The surface this nanobody covers on its target, a DUF3316 domain-containing protein from Vibrio, is largely helical, with valines and alanines set among polar and charged residues and a loop alongside. All structures and effects on binding described here come from computation, and none has been measured. Residues are numbered sequentially along each chain, not by an antibody scheme.

The target sequence: MKKVTTTLLASAGLIFASTSWAALQTPPPNYTFTTKHYSKTTELYGSQQAAYDAGVVLLANLQAASPQELKAKFNVIAYDPTETNSIELKDGAEISTKVIIDEQGDTRYQGVVKVGYQYLKRDENS

The starting nanobody: QVQLQESGGGTVQPGGSLKLSCSAAPESLSSGNAVGWFRQAPGQEREFVAGIWWDTGRTYYADSVKGRFTISRDNAMNAVYLQMNSVKAEDTAVYYCAALRLTGSSGGRPSIAYWGQGTQVTVSS

In silico complex, binder last:
Amino acid sequence: MKKVTTTLLASAGLIFASTSWAALQTPPPNYTFTTKHYSKTTELYGSQQAAYDAGVVLLANLQAASPQELKAKFNVIAYDPTETNSIELKDGAEISTKVIIDEQGDTRYQGVVKVGYQYLKRDENS
Amino acid sequence: QVQLQESGGGTVQPGGSLKLSCSAAPESLSSGNAVGWFRQAPGQEREFVAGIWWDTGRTYYADSVKGRFTISRDNAMNAVYLQMNSVKAEDTAVYYCAALRLTGSSGGRPSIAYWGQGTQVTVSS
């Protein structure tokens, strides 16, 4: 059965969701969506391509992480399972590289991965 | 809808070789995805091992396996393979095939779309 979401994801820009969370999702009572950003760098490499590839691997590991693993990686303070289980990455991750002069004075390259993430946070008055 | 099935796991001696297979059915993977191999050793988080991206054909490897493992695909068989050479004790883990979504959009999130059930690889003398 064609789910409205899945079969239309064939292209990089293909979007289909019966419940696009940006358009249809509201938080449960007494919770608010919280959006944050996370940035992490790779080790140093001798070429820009190696640094970029390391960034791709880092992002793949983040994409595979469970909400509990993301809680630990992002240092999210979550008090209940609803908050913890809601932790997820947002679209639009970025991978870039930067030039670093290493401790020996040689030019090196470093991958930089930036992602947004979102989770539910219980309201203060709930 | 895609379902992933791993095969080829087993016991292998250090320095040996093993080839893992991942087949996708009933639908072929789409151009917005990649197939990757992840592994999880007891008490550790799952970690990326290798991936092959549909749109570019590029392969990516974790530093710990570069030069020893090779990922490949067979579009006609709708399958992806992980050739593991010069295996080490540290390679002992459950290996999972996964279909990765390279880009999310419109309320979608970047995430693994499908996981296989896993196949055990044990490196022991």

At the outset, the binder's framework residues F38, F48 and W115 cover the target's V57, A60 and A64, while binder E45 pairs with target K73 despite lying near the like-charged E69. In CDR2, W53 and Y60 rest on target V56, and R58 forms a salt bridge with target D53. CDR3 reaches target Q63 and the loop around L89. Each mutant is built on and compared with the working design, the best so far, and every substitution is in the binder.

With Y60G in CDR2 and G104D in CDR3, the nanobody is expected to be a much weaker binder. Y60 lies against the target's D53 and V56, and glycine leaves nothing to cover them. G104 only grazes target D91, so aspartate there could bring two negative charges together. The mutant has no reliable pose, which leaves both explanations as inferences.

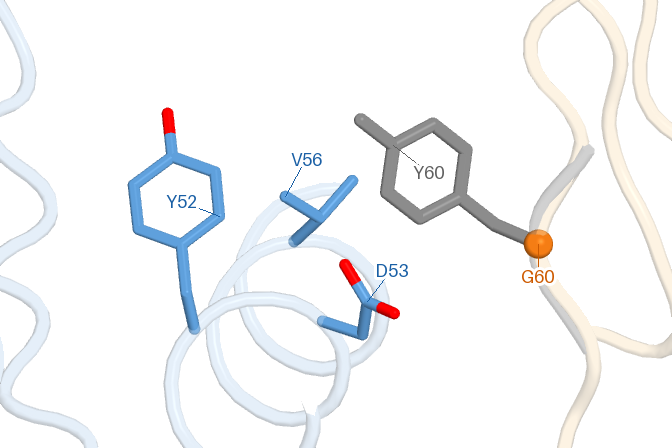
Y60G is shown by target Y52, D53 and V56, with the old side chain in gray, the new in orange and target residues in blue. Each close-up shows one of several predicted models, with close polar atoms joined by dashes; the description keeps to bonds found in a majority of the models.

Pairing G32D in CDR1 with Y60A is expected to give a weaker binder. G32 has no lasting contact with the target, whereas alanine at 60 is probably too short to replace the ring on target D53 and V56. The complex again cannot be modelled with confidence, and an effect of G32D on CDR1 remains possible.

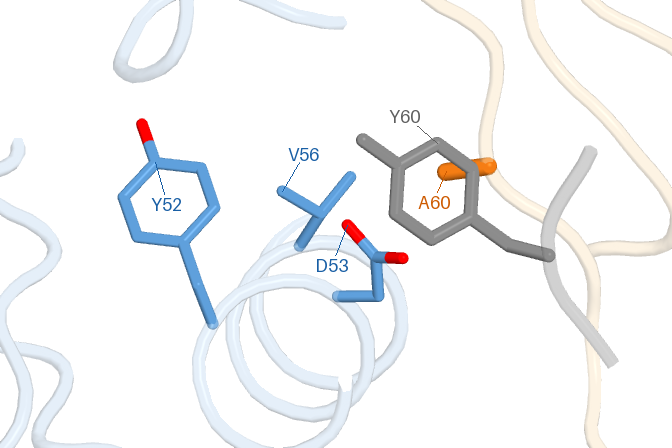
Y60A is shown beside target Y52, D53 and V56.

The mutant carrying Y60E and, in CDR3, G108D is expected to be a much weaker binder. No dependable pose emerges, but charge offers a plausible reading. Glutamate replaces the aromatic ring next to target D53, and aspartate replaces a glycine that brushes target D91, so each adds an acid near an acid.

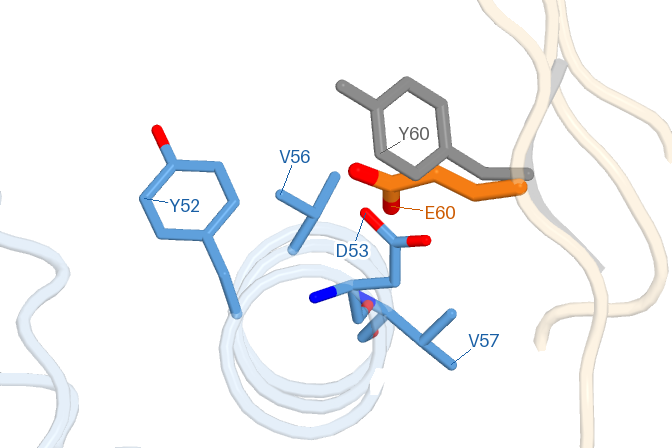
Y60E is laid onto the earlier pose, with target Y52, D53, V56 and V57.

Together, G32W, G104K and G107L are expected to make a weaker binder. Of these binder glycines, G32 makes no steady contact, G104 skims target D91, and G107 skims target S20 and D91. Large side chains may crowd the loops or restrict their backbones, but with the pose uncertain, the contacts cannot identify a cause.

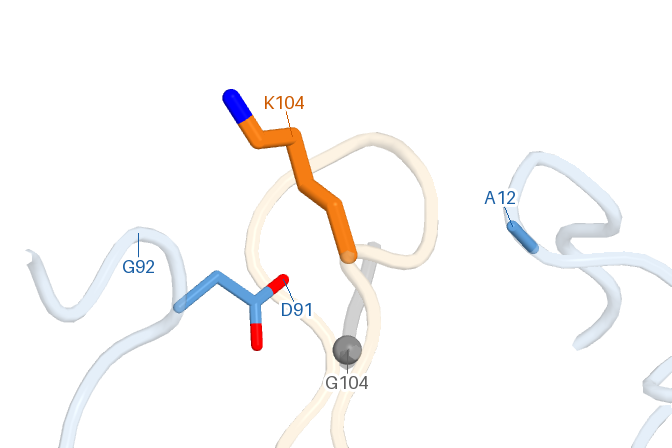
G104K is laid onto the earlier pose, with target A12, D91 and G92.

S105G with P110R, both in CDR3, is also expected to yield a weaker binder. S105 has no regular partner, but P110 sits against the target's L89 and K90. Arginine gives up that compact ring and could put a positive charge close to the lysine, though no trustworthy pose is available to confirm this.

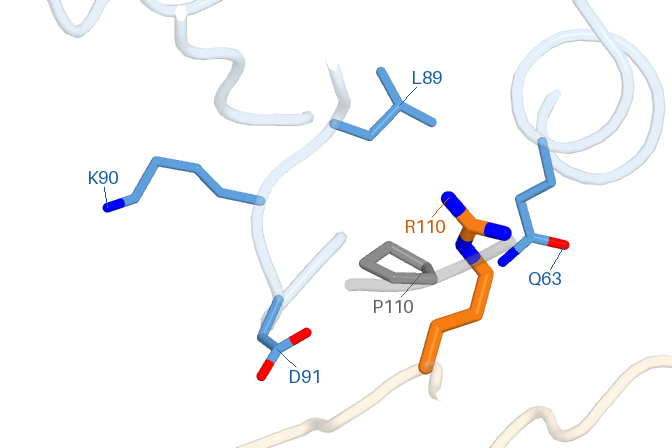
P110R is laid onto the earlier pose, with target Q63, L89, K90 and D91.

N33L in CDR1 and S106G in CDR3 together are expected to make a stronger binder. Position 33 has no steady target contact before or after, and position 106 loses its faint touch on target S20. The pose shifts: binder D63 now packs against target Y45, and binder S111 gains a backbone hydrogen bond to target Q63, while W53 and R109 lose their packing on target V56 and E88, respectively. The benefit seems indirect, perhaps through loop shape, and cannot be assigned to either substitution. Both enter the working design.

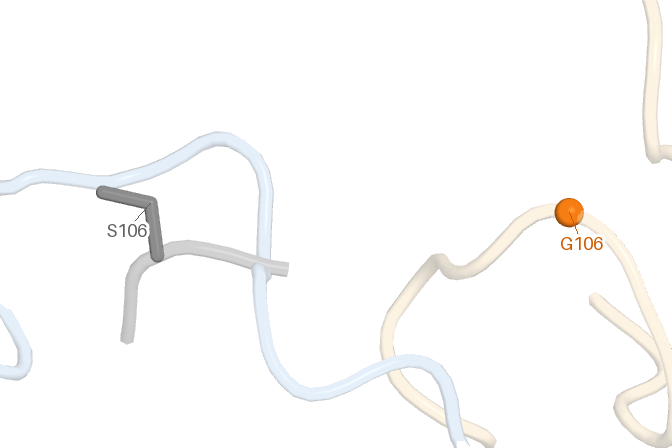
S106G is shown with the old binder laid onto the new pose and no target residue near enough to draw.

Combining R58K, P110L and I112L is expected to produce a weaker binder. Lysine keeps the salt bridge to target D53 but drops the arginine's hydrogen bond to target Q49. L110 only skims the target's Q63 and L89, where proline was well seated, and L112 leaves the target's Q63 and A64, which isoleucine covered. The S111 hydrogen bond also goes as the pose moves. These substitutions are chemically mild, so the losses suggest that side-chain shape matters here.

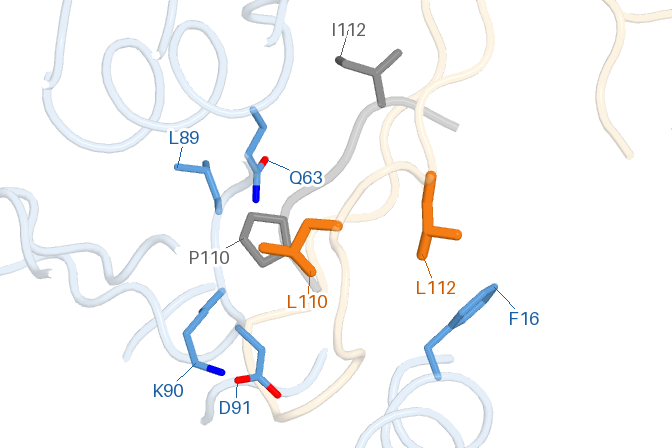
P110L and I112L are shown with target F16, Q63, L89, K90 and D91.

The CDR3 set L100Y, T103S and G104R is expected to bind about as well as the working design. Tyrosine touches the target's A60 and Q63 as lightly as leucine did. S103 and R104 come within grazing distance of target D91, but the arginine forms no salt bridge. Binder P110 and S111 lose their hold on target Q63 in the shifted pose, without an evident net cost. The set is not kept.

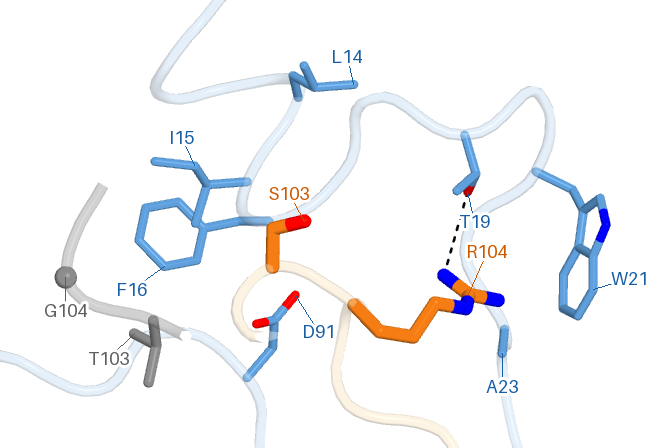
T103S and G104R are shown with target residues including F16, W21 and D91.

A weaker binder is expected from G104V with R109Y. V104 edges toward target residues 11 to 13, and Y109 grazes target I15 and D91, where arginine grazed E88 and D91. The pose shifts, giving binder R58, L100 and L102 packing on target Q49, F16 and L14, respectively. Meanwhile, binder P110, S111 and I112 all give up interactions with target Q63. New hydrophobic contact near the target's N-terminus apparently does not make up for that.

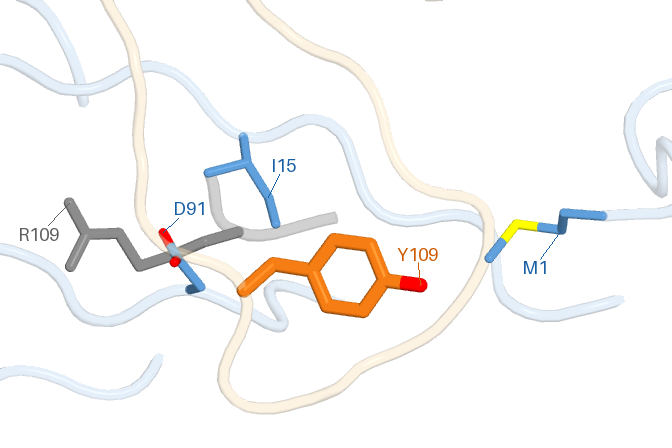
R109Y is shown with target M1, I15 and D91.

Introducing G107P and G108S is expected to leave a much weaker binder. In the working design, G107 has no steady contact and G108 just reaches target I15, so there is little direct interaction to lose. The mutant cannot be placed reliably. Glycine allows backbone angles that serine disfavors and proline forbids, and CDR3 may need that freedom.

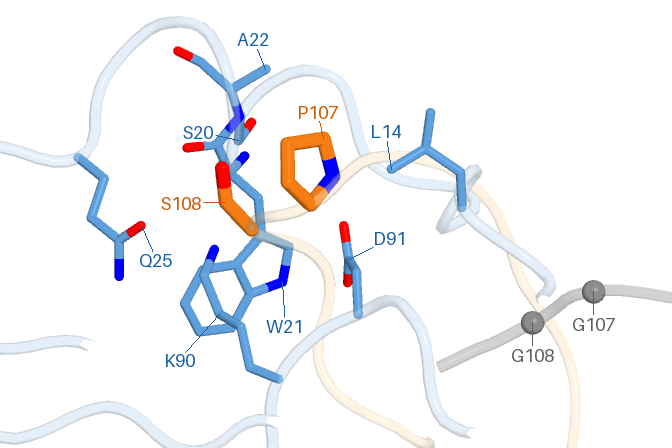
G107P and G108S are laid onto the earlier pose, with target residues including S20, W21, K90 and D91.

With L100W and P110N, the nanobody is expected to be a much stronger binder. Tryptophan, like leucine, makes only light contact with target A60 and Q63. Asparagine keeps the packing on target L89, adds packing on D91, and trades proline's packing on Q63 for a hydrogen bond involving the backbone. As the pose adjusts, binder I112 forms a backbone-to-backbone hydrogen bond with target Q63, and the bond from S111 disappears. A small polar residue at 110 plausibly suits this junction of helix and loop, although W100 may share the credit. Both substitutions are carried forward.

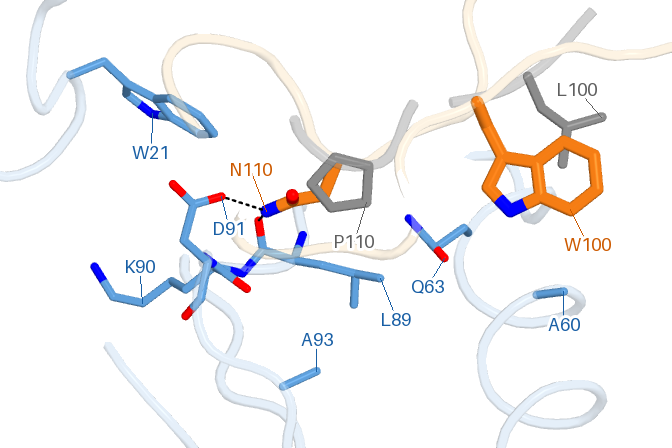
P110N and L100W are shown with target residues including A60, Q63, L89 and D91.

T103R with G106S is expected to make an equally strong binder, or nearly so. Threonine's packing on target A93 becomes a hydrogen bond from arginine to that residue's backbone, while serine grazes target D91 just as glycine did. Binder W100 also gains a hydrogen bond to target Q63 in a shifted pose. The added bonds bring no clear predicted benefit, and the working design stays as it is.

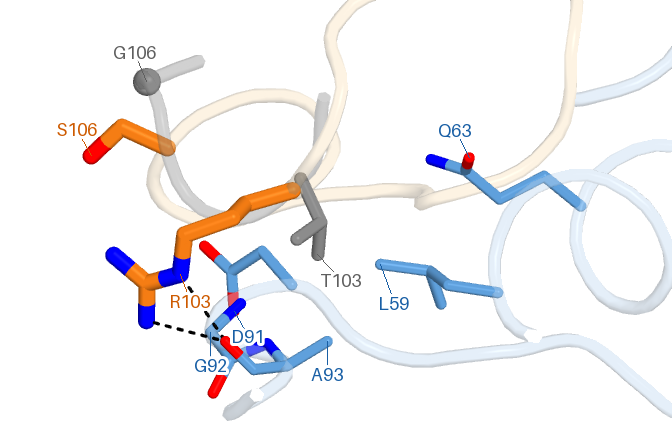
T103R and G106S are shown with target L59, Q63, D91, G92 and A93.

The combination of Y60M, G106R and R109L is expected to be a much weaker binder. Methionine still meets target D53 but no longer covers V56, as the broad tyrosine ring did. Leucine cannot keep the salt bridge that R109 now makes with target E88, and R106 offers only a glancing contact with target D91. The pose moves, and binder N110 loses its bond to target Q63 and its packing on L89. Any of these losses could contribute.

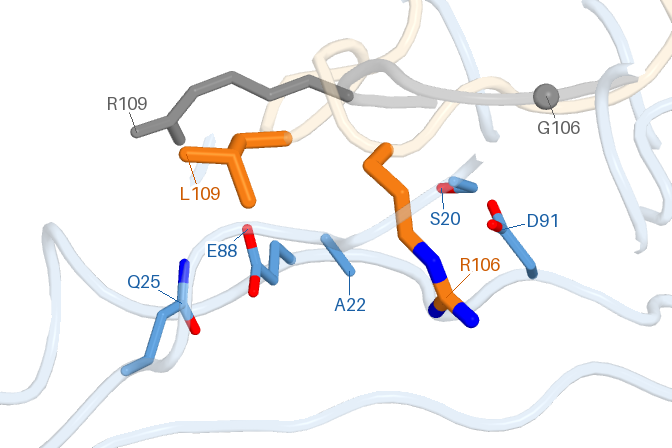
R109L and G106R are shown with target S20, A22, Q25, E88 and D91.

P26L in CDR1 with L102E in CDR3 is likewise expected to give a much weaker binder. Position 26 has no steady target contact in either form. L102 lightly touches the target's L59 and Q63, whereas glutamate pairs with target K73 in a different pose altogether. That salt bridge therefore belongs to another arrangement and does not simply add to the existing interface.

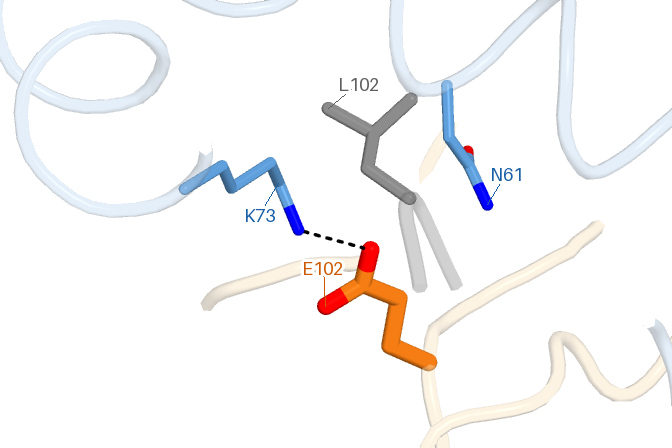
L102E is shown with target N61 and K73, the old binder laid onto the new pose.

For R58K with G108D, the expectation is a weaker binder. Lysine again preserves the salt bridge to target D53 while losing contact with Q49, this time a packing contact. D108 loses the glycine's slight touch on target D91, perhaps through repulsion or a change in the turn. Binder W100 gains a hydrogen bond to target Q63 as the pose shifts, which is apparently not enough to compensate.

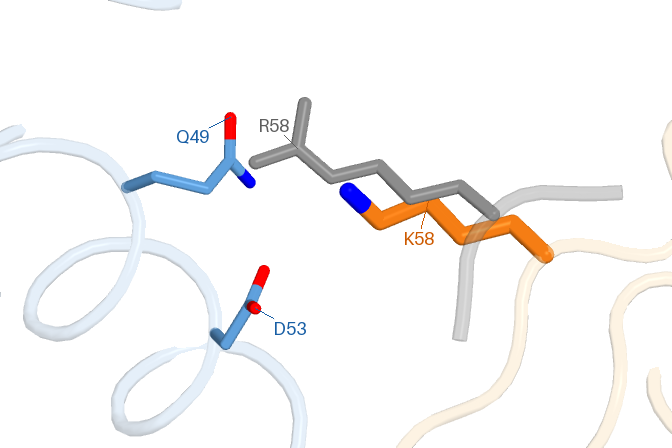
R58K is shown with target Q49 and D53.

A34S in CDR1, W53F and T103R together are expected to make a stronger binder. Position 34 stays without steady target contact. In a shifted pose, F53 packs against target V56, which tryptophan no longer did, while R103 only brushes target A93, where threonine packed. The smaller ring may fit the valine better, and T103R brought no clear gain when paired with G106S, but no mutant isolates W53F. All three substitutions are kept.

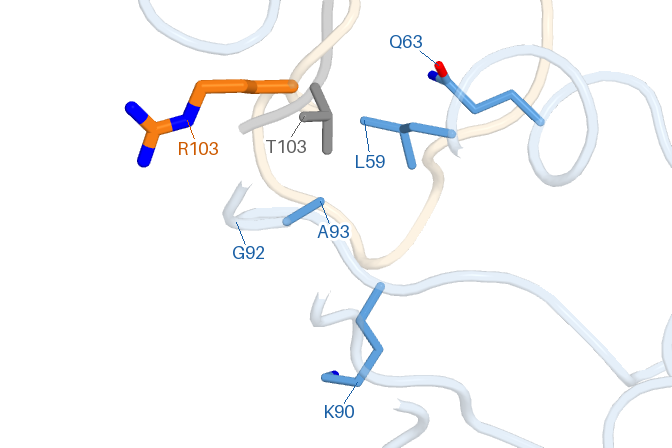
T103R is shown with target L59, Q63, K90, G92 and A93.

The best design overall thus carries N33L, A34S, W53F, L100W, T103R, S106G and P110N. It has a confidently modelled interface and is expected to be a much stronger binder than the starting nanobody.

Its sequence: QVQLQESGGGTVQPGGSLKLSCSAAPESLSSGLSVGWFRQAPGQEREFVAGIFWDTGRTYYADSVKGRFTISRDNAMNAVYLQMNSVKAEDTAVYYCAAWRLRGSGGGRNSIAYWGQGTQVTVSS

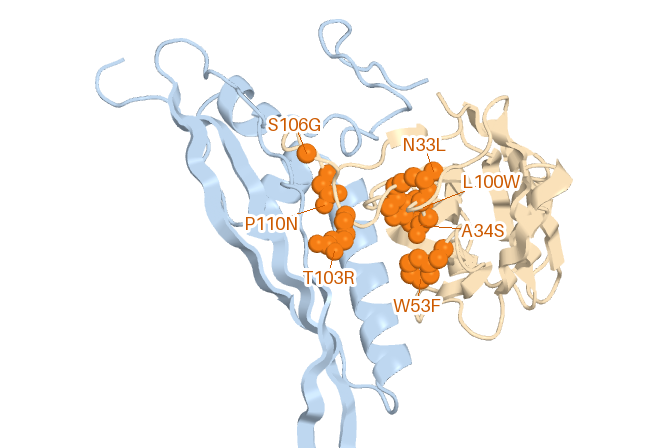
The final complex shows the target in pale blue, the binder in pale orange and the side chains that differ from the start as orange spheres.

On this target, the predictions favor hydrophobic, mostly aromatic cover for the helical face. Binder F53, Y60 and L102 lie on target V56, while F38, F48, W100 and W115 share the patch formed by target V57, A60 and A64. The framework contacts, including binder E45 with target K73 and binder D63 with target Y45, persist in the best design but are untested by substitution. Target Q63 is best served by hydrogen bonds and close packing, supplied by binder R101, N110 and I112, with the short, polar N110 also holding target L89. Arginines at binder 58 and 109 suit the target's D53 and E88, and the backbone bond from binder G106 engages target D91.

The predictions argue against replacing the binder's Y60, R58, R109, I112 or the glycines at 107 and 108, against leucine or arginine at 110, and against acids at 102 or near the target's D53 and D91. Since every mutant combines substitutions, these are patterns rather than isolated effects. Overall, they favor a binder that keeps the helix covered and CDR3 seated on target Q63 and L89.